A binder for this site on the Actinomycetes UPF0311 protein OHS58_03500 faces a mixed chemical problem: it must cover nonpolar side chains on strands and loops while accommodating the backbone groups and charges among them. Here the binder is a nanobody. All structures and binding verdicts are predictions, with no experiment behind them.

Target sequence: MTHPELTMELVARLEVLIAEPIDAGVTPAGHRRVIPITGGRVDGPRVTGEVLGIGADWSVVRGDGVAAVTAKYLIRTDDGVVLTVTNPGAFTAPGIVTSPRIEAPEGPYAWLNDAVLVGTLVPLLDGARPRGVSLQFHQVRVK

Starting nanobody: EVQLVESGGGVVQPGGSLRLSCVASRIPGVSYLIAWYRQTPGNQRDWLATIWIGGDSYYADSVKGRFTVSRDNAKNTVYLQMNSLRPEDTALYYCRDIFLDYWGQGTLVTVSS

Numbering runs sequentially along each chain, without an antibody scheme. Residues belong to the binder unless marked as the target's. Each mutant is built on, and compared with, the best design so far, called the working design.

The first mutant is V30Y, and the predicted verdict is an improved binder. In CDR1, valine only grazes target A93, whereas tyrosine rests against it, probably helped by its longer reach. W52 also gains contact with target I96, although Y32 loses a hydrogen bond to the backbone of target G95. V30Y is kept.

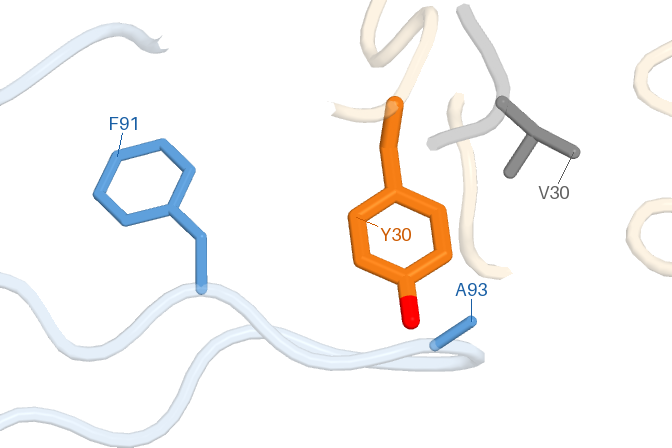
V30Y beside target F91 and A93, with the old side chain gray, the new one orange and target residues blue. Throughout, dashed lines are the polar contacts of just the one model drawn; the text counts only contacts that most of the models share.

From what the model says, Y30G+W52Y+L100G likely diminishes binding greatly. Beforehand, Y30 meets target A93, W52 covers target I96 and L121 through P123, and L100 touches target V61. The mutant cannot be placed reliably. Losing so much nonpolar surface is a plausible cause, but the substitutions cannot be judged separately, and none is kept.

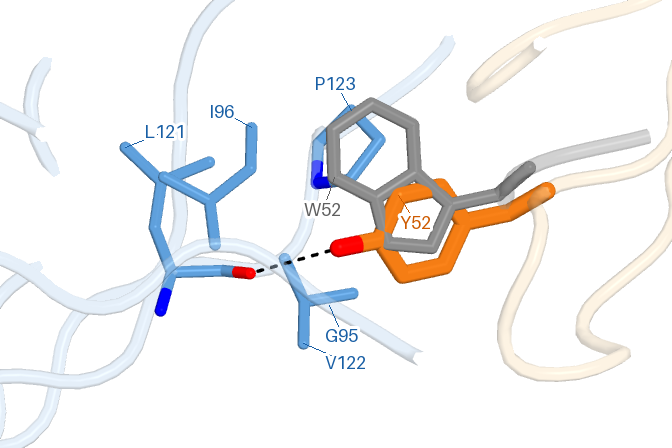
W52Y near target I96, L121, V122 and P123.

In terms of predicted binding, Y32H is an improvement over the working design. Tyrosine lies against target F91 and I96 and hydrogen-bonds to the former's backbone. Histidine stays on target F91 but bonds to the backbone of target T92. A smaller polar ring may fit this stretch of strand better, and it is carried forward.

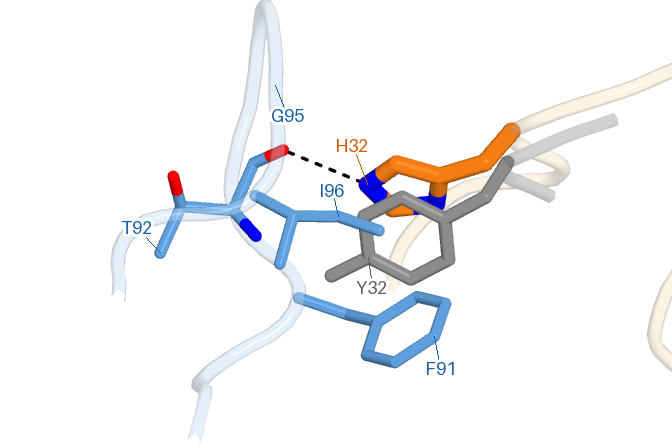
Y32H among target F91, T92, G95 and I96.

It seems that Y58N, placed in the working design, is favorable to modelled binding. This CDR2 residue keeps its contact with target L125 and adds a hydrogen bond to the backbone of target G127, while T50 gains one to that of target A128. These bonds may outweigh some contacts lost elsewhere and a new approach of R96 to the similarly charged target R129. Y58N is kept.

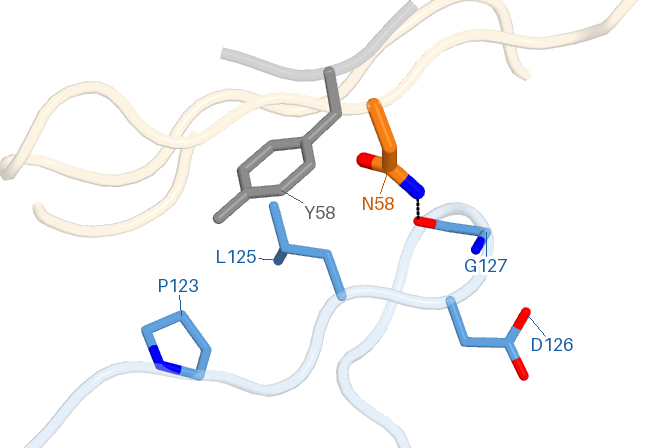
Y58N beside target L125, D126 and G127.

For the P28D+R96I+L100I mutant, the computed verdict is an equivalent binder. Position 28 lets go of target G65 and V66, position 96 no longer brings a positive charge near target R129, and I100 takes over leucine's contact with target V61. Losses and gains may cancel. The working design stands.

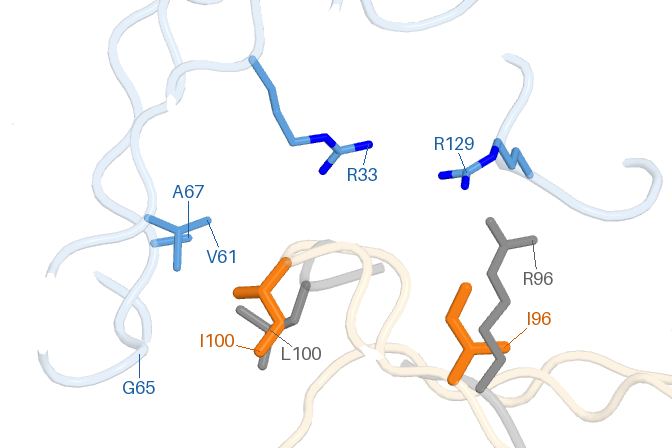
L100I and R96I with target R33, V61 and R129.

The model suggests that S57T diminishes binding. Serine and threonine both merely brush target L125, but T50 loses its hydrogen bond to target A128. The branched side chain might disturb CDR2, though its own contacts do not explain the result. Serine stays.

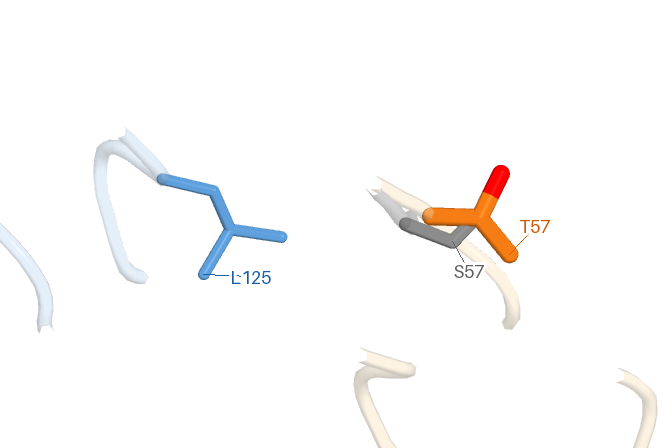
S57T next to target L125.

In predicted binding, Y30I is a large step backward. Isoleucine gives up the ring's contact with target A93 and only skims target G65. P28, W52 and F99 also lose contact with target V66, V122 and F91, respectively, suggesting that the ring helps seat the wider interface. Y30 remains.

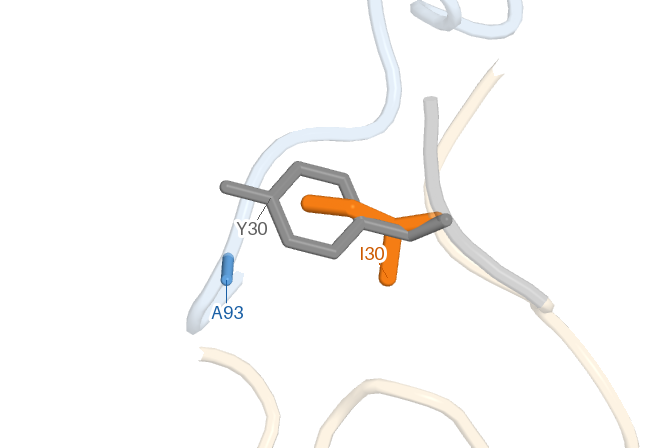
Y30I near target A93, with the old binder laid onto the new pose.

Placed in the working design, T50K+N58T+R96F appears strongly unfavorable to computed binding. T50 and N58 ordinarily hydrogen-bond to the backbone of target A128 and G127, with R96 near target R129, but the mutant finds no dependable binding arrangement. A long, charged lysine may fit poorly against this loop, although any of the substitutions could be responsible. All are dropped.

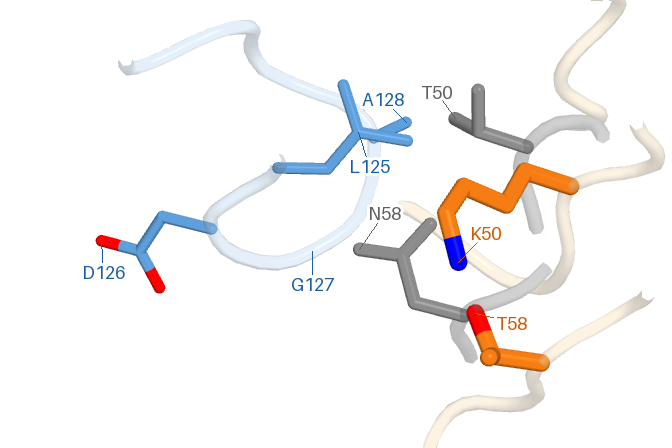
T50K and N58T along the target loop from L125 to A128.

The L100R mutant is predicted to be an equivalent binder. Like leucine, this CDR3 arginine lies against target V61, and it also reaches target A67 and hydrogen-bonds to the backbone of target G65. The cost of taking its charge partly out of water may offset those additions. The working design keeps leucine.

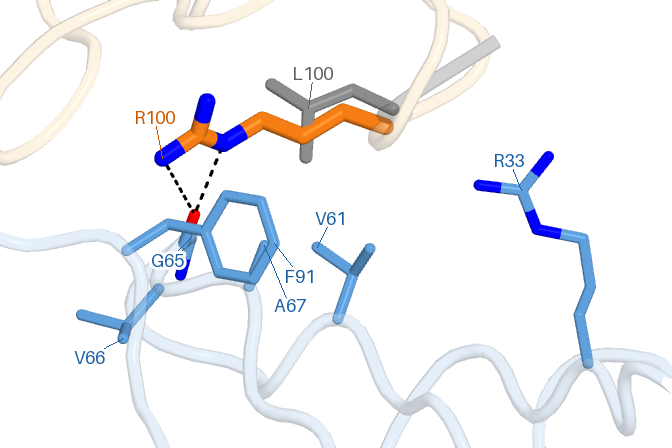
L100R near target V61, G65 and A67.

According to the model, L33F+S57N+R96K likely weakens binding severely. L33 touches target P130, and phenylalanine extends onto target P123 and L125 as well. N57 remains peripheral, and K96 preserves the like charge near target R129. Meanwhile, P28 and Y30 lose their packing against the target, so the bulkier residue may be displacing CDR1, though its effect is not isolated. The mutant is discarded.

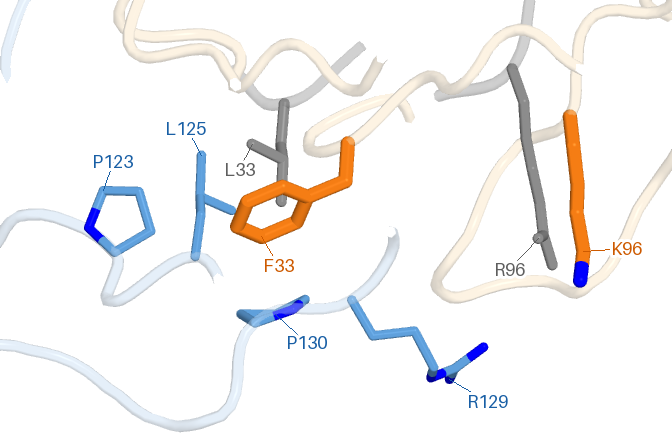
L33F and R96K with target P123, L125, R129 and P130.

In terms of expected binding, S31A+R96Y+L100R improves on the working design. Position 31 has no stable contact before or after. Y96 removes the like charge near target R129 and grazes target R33, R100 again adds target A67 and G65, and D101 now meets target H31. Since L100R alone is neutral, charge relief at 96 may contribute, but no single substitution can claim the gain. All three are carried forward.

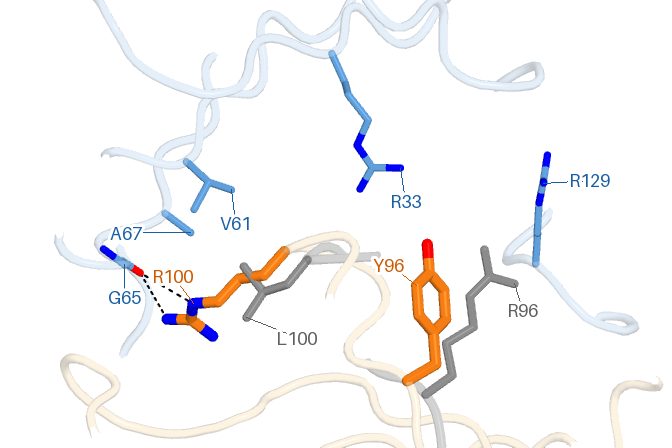
L100R and R96Y with target R33, V61, G65, A67 and R129.

Y30F seems inconsequential for modelled binding. Phenylalanine rests on target A93 just as tyrosine does. Given the poorer results with valine and isoleucine, the ring appears to matter more than the hydroxyl. Y30 stays.

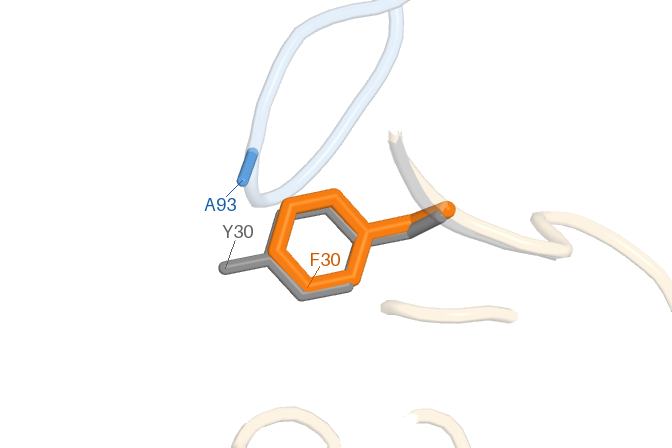
Y30F beside target A93.

For Y96I, the predicted verdict is an equivalent binder. Tyrosine's faint contact with target R33 disappears, and D101 loses its packing, while T50 regains its bond to target A128. An aromatic ring therefore seems unnecessary at 96. The working design is unchanged.

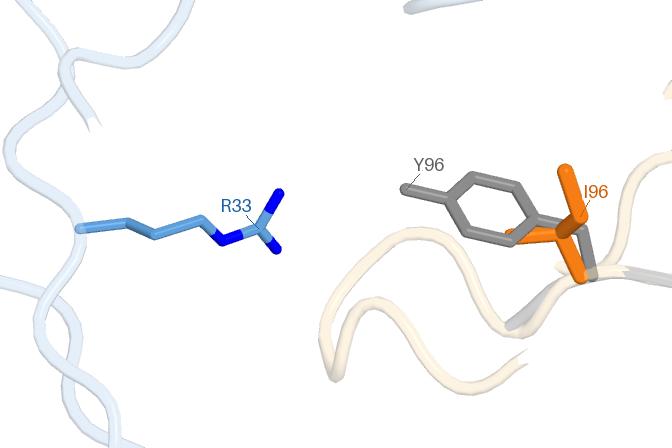
Y96I beside target R33.

The model indicates that H32Y+N58Y+R100G likely diminishes binding. Both tyrosines still lie against the target, but glycine hardly reaches target V61, and the three positions lose their hydrogen bonds to the backbone of target G95, G127 and G65, respectively. This agrees with the earlier gains from H32 and N58, although each substitution's share is unknown. None is kept.

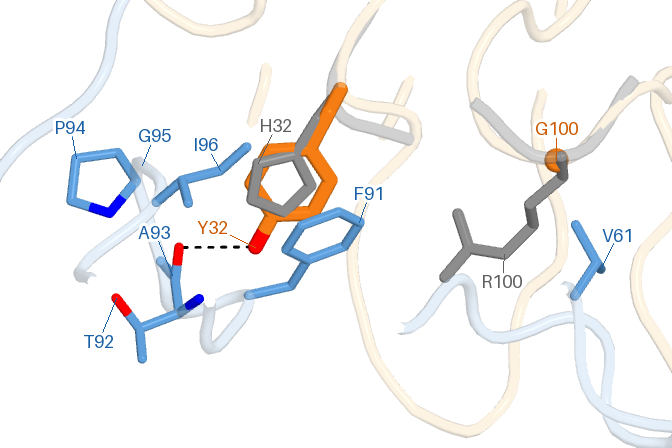
H32Y and R100G with target V61, F91, T92 and G95.

In computed binding, F99Y is neither a gain nor a loss. Either residue covers target F91 and I96 and hydrogen-bonds through its own backbone to target R33, so the hydroxyl seems to add little. F99 remains.

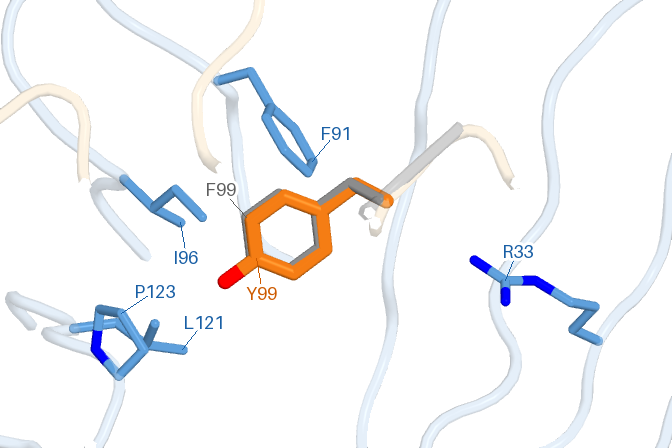
F99Y among target R33, F91 and I96.

N58A appears to make no real difference to predicted binding. Alanine loses the bond to target G127 but touches target L125 and D126, while T50 recovers its bond to target A128. Asparagine's hydrogen bond thus looks replaceable, and its advantage over tyrosine may owe more to size. N58 stays.

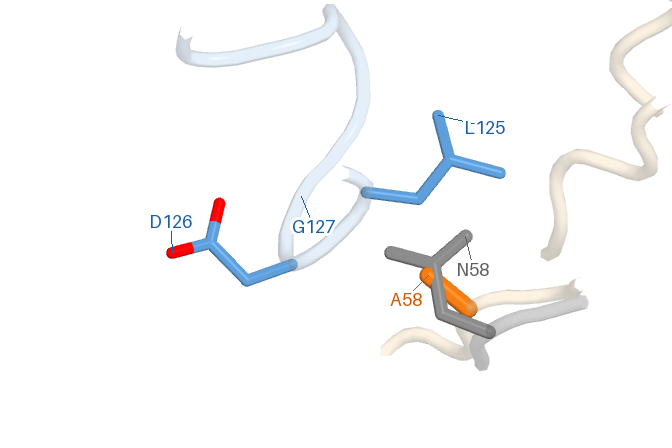
N58A beside target L125, D126 and G127.

For L33F+F99Y+D101F, the modelled verdict is an impaired binder. F33 adds contact with target L125, and F101 removes a like charge near target D23 while trading target H31 for target P21. However, position 99 loses its bond to target R33 and its contact with target I96, and an H32 bond shifts from target T92 to target A93. F99Y alone is tolerated, so suspicion falls on the new phenylalanines or the combination. The mutant is dropped.

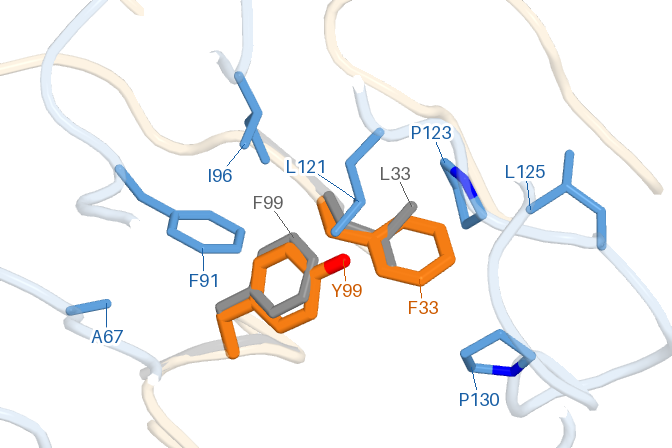
F99Y and L33F with target F91, I96, P123, L125 and P130.

The best design overall carries V30Y+S31A+Y32H+Y58N+R96Y+L100R. Its interface is modelled with confidence, and it is predicted to bind far better than the starting nanobody.

Final sequence: EVQLVESGGGVVQPGGSLRLSCVASRIPGYAHLIAWYRQTPGNQRDWLATIWIGGDSNYADSVKGRFTVSRDNAKNTVYLQMNSLRPEDTALYYCYDIFRDYWGQGTLVTVSS

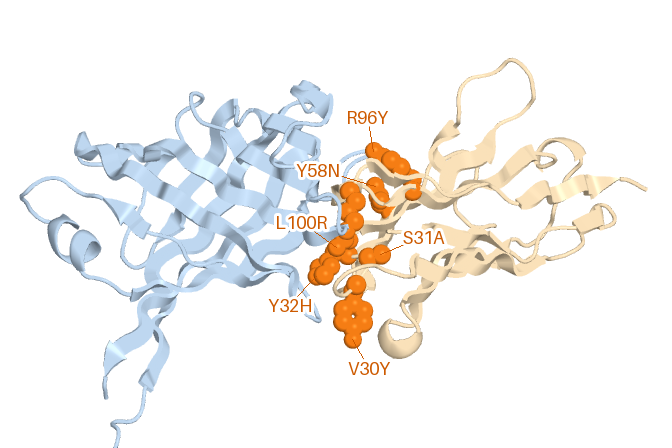
The final complex, with the target pale blue, the binder pale orange and side chains that differ from the start as orange spheres.

For this target, the predictions favor an aromatic ring at 30 against target A93, histidine at 32 along the backbone of target T92 and G95, and a compact residue at 58 beside target L125. The best design also keeps P28 on target G65 and V66, W52 over target I96, V122 and P123, and a ring at 99 on target F91, where phenylalanine or tyrosine serves. Leucine or arginine at 100 covers target V61, and an uncharged residue at 96 may help near target R129. The predictions disfavor valine or isoleucine at 30 and threonine at 57. Phenylalanine at 33 and glycine at 100 also deserve caution, though the evidence against them comes only from combined substitutions.